User: What surface does this minibinder cover on its target, a DUF302 domain-containing protein from unclassified Thermoplasmatales?

Target sequence: MPDGLYYREFASPFEKVLEDVKSKLVDSGFTVFAVIDHRKAAASVGMDMFPATVIIFGNPAGGTNLMKESPTMAIDMPSRILVLGNGATKVFFNKMEYVKERHSPGEKSEIGSKFDLKVIGLLESLA

Starting binder sequence: MTERELLAALERRYRALLRFLAENADYDFFYDDGGPDYDEEIDEIFRRARALQRALRRNGFIR

Co-folded model of the target and the binder:
């Protein structure tokens, strides 16, 4: 398992998990900025791909504060969740604590830690 | 109680705290610089959850 990823497996089908995650983020006050459908992109050039969708989400106020702490973090923001349908449906979250470590090694971020705990909590709340 | 049983109990408490934070921590609390919505009880729950997370990670029980 790559460093910095939160991970959870679901019994529900890919499309249900994807919609549940998007809905939960919006209901929790996050903005979904973009949805990147890698399978659809592969199909557009005639290639097969398992379902793999990245949700780009966040909140500008919190993102701004993290970038003020470590300006190069902007290259890795906003936050990302991957919903993956290669076998059982899986959800990955690119933890902000890990992103912060990349840009400011050895420095902790209270904002990043709280953000991660909130996102992990809402992902754990899904059925 | 075995070490594994103890860690499982700590993980259940950790996840209960995560659920509480998901339902009760104001999103603005994370993204507002020192706004009037600061809540010491919520902040204490974040500290407890973070301490449990660190302990569980150190023991290889969660990522």
């Amino acid at each position: 398992m790559p460093d910095g990823l939160y991970y959870r497996e679901f019994a529900s089908p890919f499309e249900k998990v994807l919609e549940d995650v998007k809905s939960k983020l919006v209901d929790s006050g996050f903005t979904v900025f973009a949805v990147i459908d890698h399978r659809k992109a592969a199909a557009s050039v005639g290639m097969d791909m398992f379902p793999a969708t990245v949700i780009i989400f966040g909140n500008p106020a919190g993102g701004t504060n993290l970038m003020k702490e470590s300006p190069t973090m902007a290259i890795d923001m906003p936050s990302r969740i991957l919903v993956l349908g290669n076998g059982a449906t899986k959800v990955f979250f690119n933890k902000m604590e890990y992103v912060k470590e990349r840009h400011s090694p050895g420095e902790k971020s209270e904002i990043g830690s709280k953000f991660d705990l909130k996102v992990i909590g809402l992902l754990e709340s899904l059925a | 109680m075995t070490e594994r049983e103890l860690l499982a109990a700590l993980e259940r408490r950790y996840r209960a705290l995560l659920r509480f934070l998901a339902e009760n921590a104001d999103y603005d609390f994370f993204y507002d610089d020192g706004g009037p919505d600061y809540d010491e009880e919520i902040d204490e729950i974040f500290r407890r959850a973070r301490a449990l997370q660190r302990a569980l990670r150190r023991n290889g029980f969660i990522r």

Expert: The surface in question runs along the target's C-terminal helix and takes in nearby loops, parts of other helices and the N-terminus. It mixes hydrophobic side chains and glycines with charged residues. All structures and binding effects described here come from prediction rather than measurement. Each variant is built on, and compared with, the best design so far, called the parent sequence.

User: What does Y27F/Y31E/F46N do to the starting binder?

Expert: Predicted binding is weaker. The replacements remove a hydroxyl and an aromatic ring from binder helix 2, and another ring from helix 3. Neither the starting design nor this variant can be placed reliably on the target, so contacts offer no explanation.

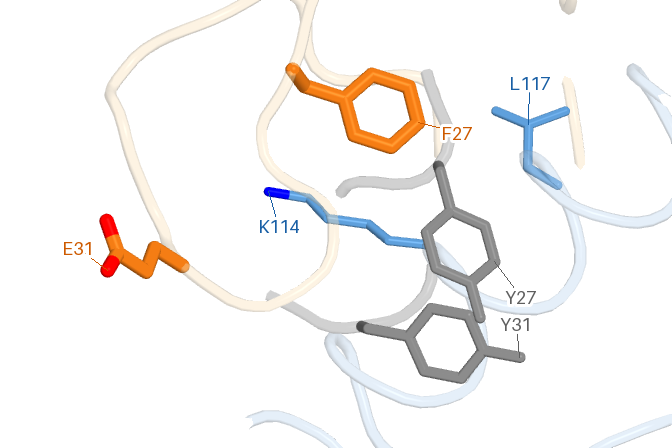
Y27F and Y31E near target K114 and L117, with the old binder laid onto the new pose, old side chains in gray, new ones in orange and target residues in blue. Only one of the repeated predictions is pictured each time, with dashes for its possible hydrogen bonds; the description keeps to bonds found in a majority of the models.

User: And L21R/Y27R/F30Q?

Expert: This variant is disfavored by the calculation. Large, mostly nonpolar side chains in binder helices 1 and 2 become charged or polar, and the binding position remains uncertain.

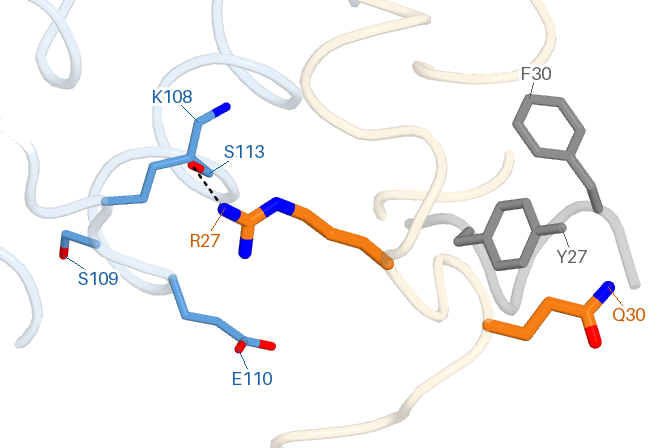
Y27R and F30Q near target K108, S109, E110 and S113, with the old binder laid onto the new pose.

User: What about A25M alone?

Expert: It gives a predicted loss. Methionine adds a longer, flexible side chain to the loop after binder helix 1, but there is no dependable complex in which to judge its fit.

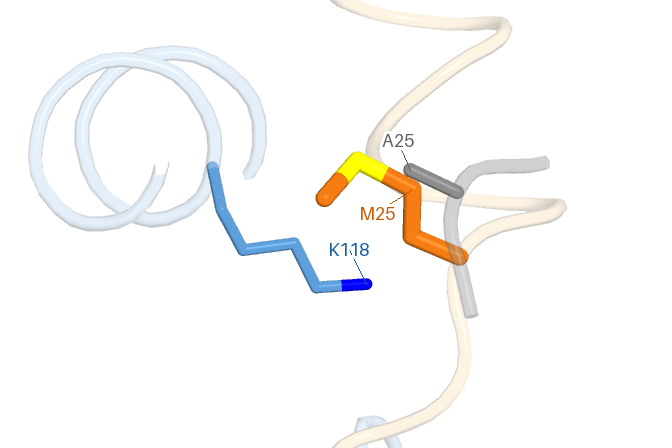
A25M beside target K118.

User: How does L18E/F30L/F46Y fare?

Expert: It is predicted to bind more weakly. Binder helix 1 gains an acid, helix 2 loses a ring and helix 3 gains a hydroxyl. With the docking unresolved, no particular contact can be blamed.

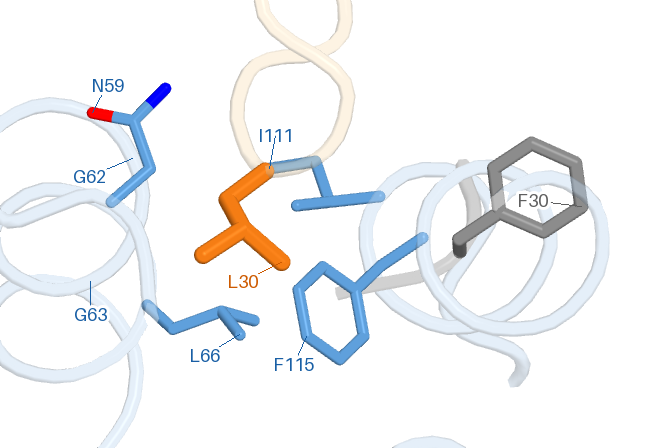
F30L among target N59, G62, G63, L66, I111 and F115, with the old binder laid onto the new pose.

User: What happens with R15I?

Expert: The replacement is predicted to be damaging. It exchanges a positive charge in binder helix 1 for a branched hydrophobic group, and the binder still lacks a defined place on the target.

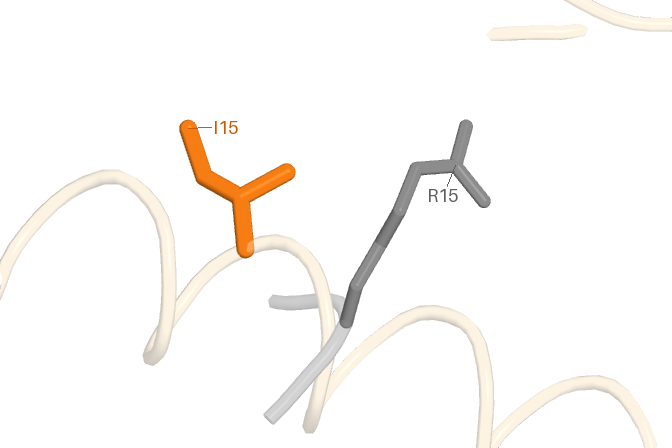
R15I, with the old binder laid onto the new pose and no target residue close enough to draw.

User: And L21V?

Expert: Predicted binding is weaker. Valine is shorter than leucine and generally less suited to a helix, here binder helix 1, though no trustworthy pose supports that explanation. The starting design remains the parent sequence.

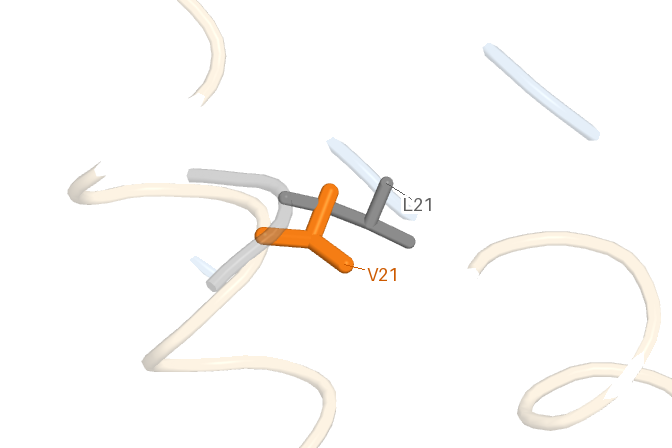
L21V, with no target residue close enough to draw.

User: What does A22G/Y27L do?

Expert: It brings a large predicted gain and becomes the parent sequence. The binder now has a well-defined pose. In helix 1, the backbone of G22 hydrogen-bonds to target K118, while L27 in helix 2 rests against target G29, F30, N59 and K118. Glycine may let the helix approach more closely, and leucine may fit this patch better than tyrosine. Because the replacements arrive together, neither can take the credit alone.

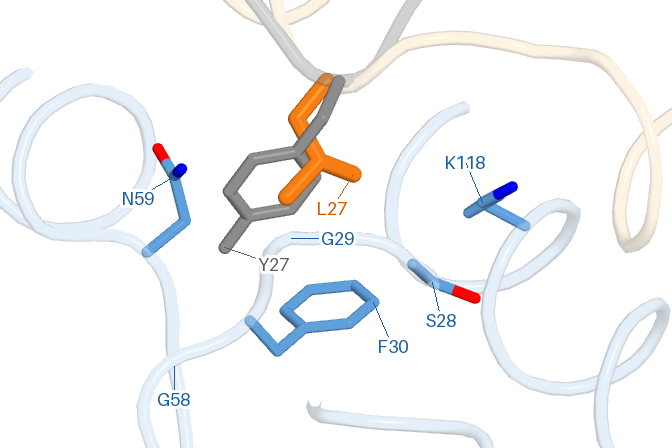
Y27L among target S28, G29, F30, G58, N59 and K118.

User: From that parent sequence, what about L18K/L21Q?

Expert: Predicted binding is far weaker, and the pose becomes unreliable. In the parent sequence, helix 1 lays L18 against target L117 and I120, and the backbone of binder L21 hydrogen-bonds to target K118. Lysine and glutamine probably make this face too polar for the hydrophobic stretch of the target helix.

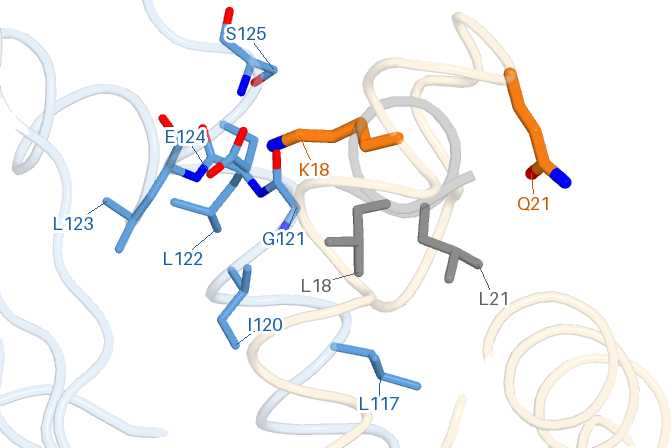
L18K/L21Q laid onto the earlier design's pose, near target L117, I120, G121, L122, E124 and S125.

User: How does R63N compare?

Expert: It is predicted to be tolerated, with essentially no change, and is not carried forward. At the binder's tail, R63 lies against target M1, hydrogen-bonds to its backbone and forms a salt bridge with target D3. Asparagine only grazes target L5 and K95. The arginine contacts seem to add little, perhaps because chain ends tend to be mobile.

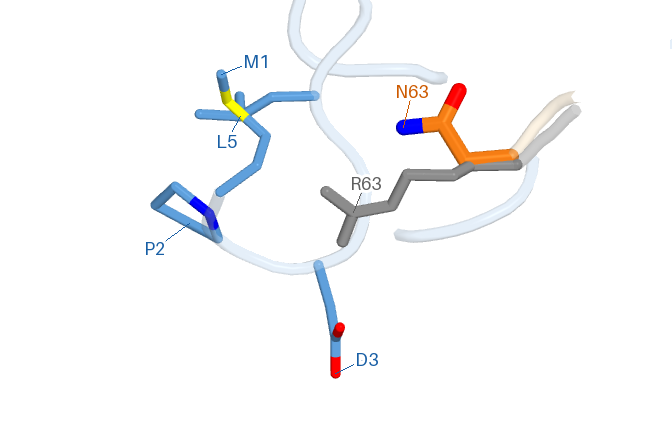
R63N near target M1, P2, D3 and L5.

User: What about R19I/E23A/Q53M?

Expert: The result is a large predicted loss, with no settled binding position. In the parent sequence's helix 1, R19 leans on target E124 and S125, and E23 on target S125. Binder Q53, in helix 3, just brushes target L117. Nonpolar replacements may suit the polar end of the target helix poorly, but this variant cannot separate the three effects.

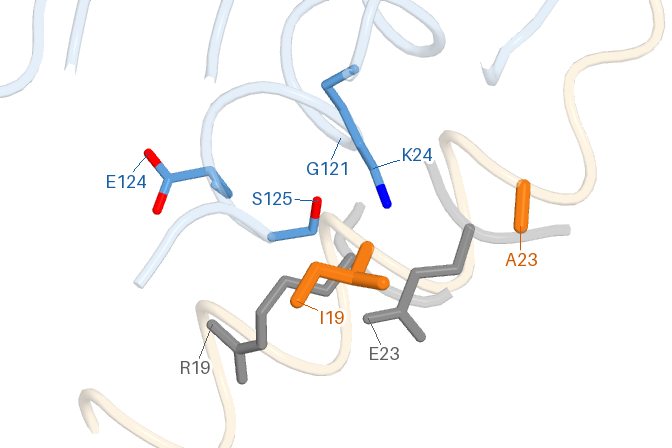
R19I and E23A near target K24, G121, E124 and S125.

User: And Q53M by itself?

Expert: It too is predicted to bind far more weakly. The defined pose disappears, which the glancing contact between binder Q53 and target L117 does not explain. Since Q53M alone is enough for a large loss, the preceding variant says little about R19I or E23A.

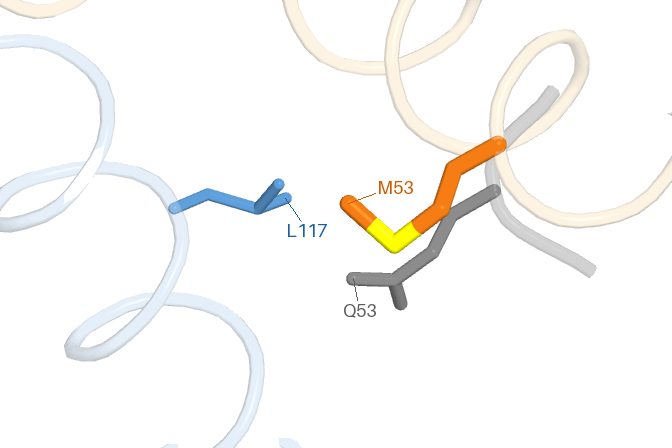
Q53M beside target L117.

User: What does Y14Q/R57E/R63N give?

Expert: It is strongly disfavored by the calculation, and the binder's placement becomes uncertain. In the parent sequence, Y14 in helix 1 skims target L117, while R57 in helix 3 forms a salt bridge with target E97, close to the like charge of target K95. Glutamate would lose that bridge and might repel E97. R63N is about neutral alone, so suspicion falls on Y14Q, R57E or the combination.

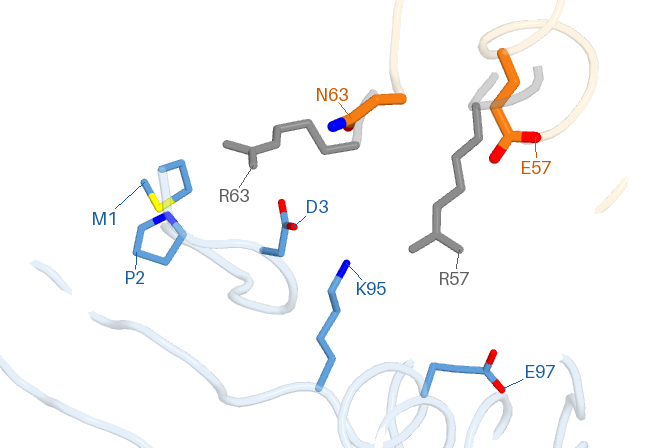
R63N and R57E near target M1, P2, D3, K95 and E97.

User: What happens with L27S?

Expert: Predicted binding is weaker, so leucine stays. Serine still touches target G29 and F30, and it adds hydrogen bonds to target N59 and the G29 backbone, but gives up leucine's packing against target N59 and K118. Nonpolar bulk appears to be worth more here than polar bonds, which must compete with water.

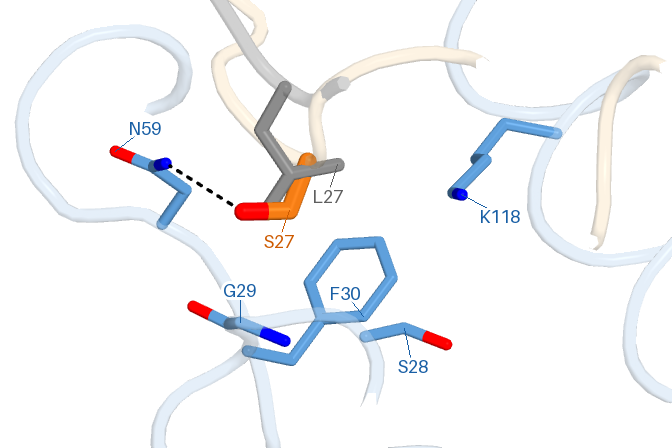
L27S among target S28, G29, F30, N59 and K118.

User: How about A25M/F30A/F46Y?

Expert: This combination is predicted to be advantageous and becomes the parent sequence. Binder M25 keeps alanine's backbone hydrogen bond to target K118 and adds packing against target K114 and K118. Binder F30 sits against target K114, F115 and K118, whereas the smaller A30 touches target I111. Binder Y46 retains phenylalanine's contacts with target K114 and L117 and also reaches S113.

Elsewhere, binder L21 trades its backbone bond to target K118 for packing on L117. Binder E23 and L27 gain hydrogen bonds to target S125 and N59, respectively, and binder D43 no longer sits near the like charge of target E110. A25M alone and F46Y in another combination are disfavored on the starting design, so their effects may depend on the surrounding sequence. None of the three is isolated here.

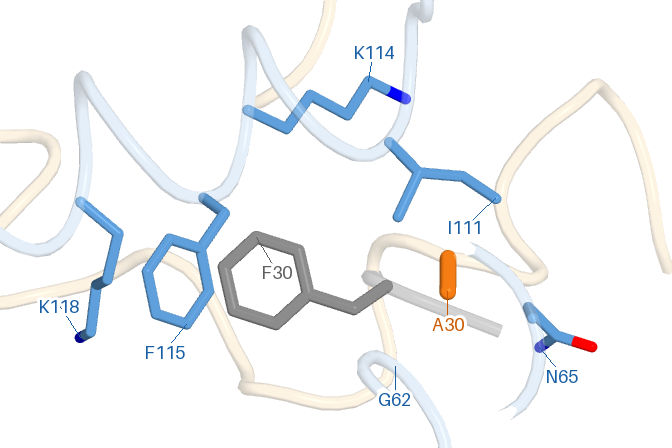
F30A among target G62, N65, I111, K114, F115 and K118.

User: What does D32S do?

Expert: The variant is predicted to bind more tightly and is the new parent sequence. In the loop after binder helix 2, aspartate hardly reaches target K114, while serine hydrogen-bonds to it. A well-placed hydroxyl may be more useful than a poorly placed opposite charge.

Other shifts could contribute. Binder A30 gains a backbone-to-backbone hydrogen bond with target F115 and contact with K118, and binder L18 settles against target I120. Meanwhile, binder L27 loses its backbone bond to target N59 and its contact with K118, and binder F29 leaves target F115.

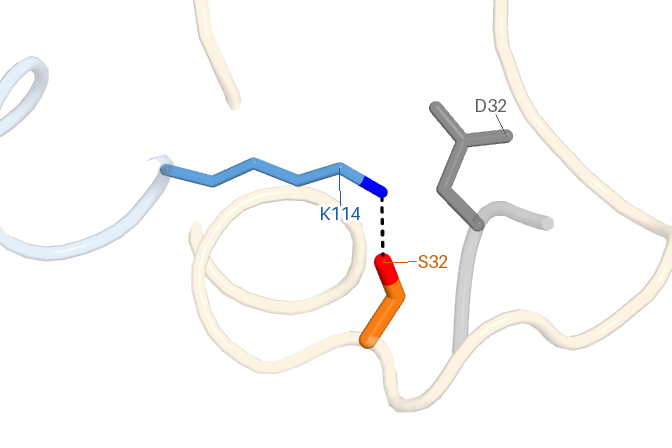
D32S beside target K114, with the old binder laid onto the new pose.

User: And L18A/E41R?

Expert: That pair is predicted to be severely damaging. Binder L18 nestles against target L117 and I120, but alanine only grazes L117 and G121. Binder L21 also loses target L117, and binder Y31 loses target G63, although binder S32 gains a backbone bond to target K114. Position 41, in binder helix 3, has no lasting target contact with either side chain. Lost leucine packing is therefore the likelier cause, though E41R is not ruled out.

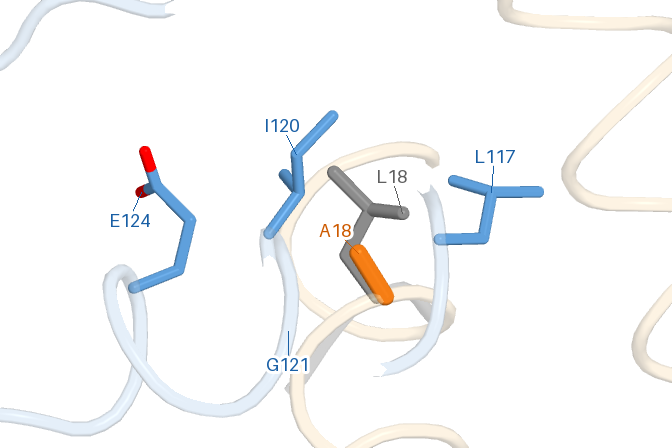
L18A near target L117, I120, G121 and E124.

User: What about Y31F/R63N?

Expert: Predicted binding is about the same, and the parent sequence stands. Binder F31 keeps tyrosine's contacts with target F30, N59, G62 and F115, but loses G63 and the hydrogen bond to the N59 backbone. Binder N63 gives up arginine's bonds to the target's N-terminus, while binder L27 regains target K118. The ring at position 31 appears to matter more than its hydroxyl.

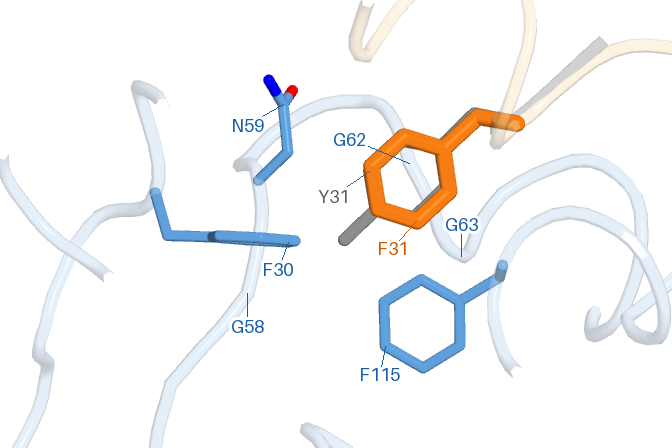
Y31F among target F30, G58, N59, G62, G63 and F115.

User: Which design is best overall?

Expert: It is the one carrying A22G/A25M/Y27L/F30A/D32S/F46Y, which has a confidently modelled interface and far stronger predicted binding than the start.

Its sequence: MTERELLAALERRYRALLRFLGENMDLDFAYSDGGPDYDEEIDEIYRRARALQRALRRNGFIR

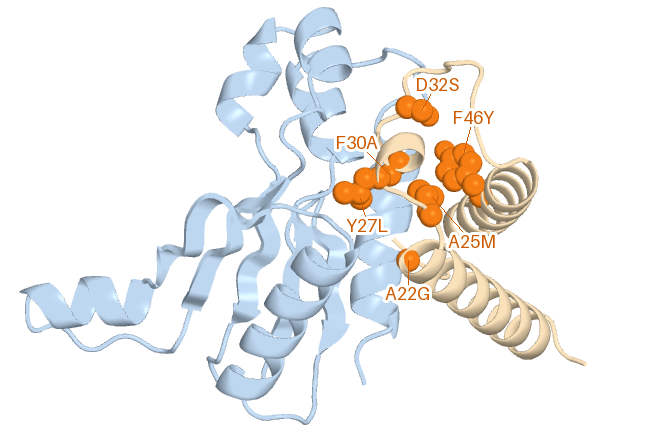
The whole final complex, with the target pale blue, the binder pale orange and side chains that differ from the start as orange spheres.

User: What does this target want from a binder?

Expert: The predictions favor hydrophobic cover over two neighboring patches. On the target's C-terminal helix, binder L18 covers L117 and I120, with binder L21 and Y46 also meeting L117. On the target loops around F30 and N59, they favor leucine at binder position 27 and accept either tyrosine or phenylalanine at 31.

Around target K114, F115 and K118, the favored design comes close, with backbone hydrogen bonds from binder G22, M25 and A30 and a side-chain bond from S32. Small residues seem to suit 22, 30 and 32, though only serine's benefit is isolated.

Complementary charges line the edge: binder R15, E23, R50 and R57 pair with target E124, K24, E110 and E97, respectively. Their individual worth is unresolved, and the salt bridge from binder R63 appears dispensable.

The predictions argue against serine at binder position 27 and methionine at 53. Less directly, through combined replacements, they also argue against shrinking or charging L18, making L21 polar, and reversing the charge of R57 while removing the ring of Y14.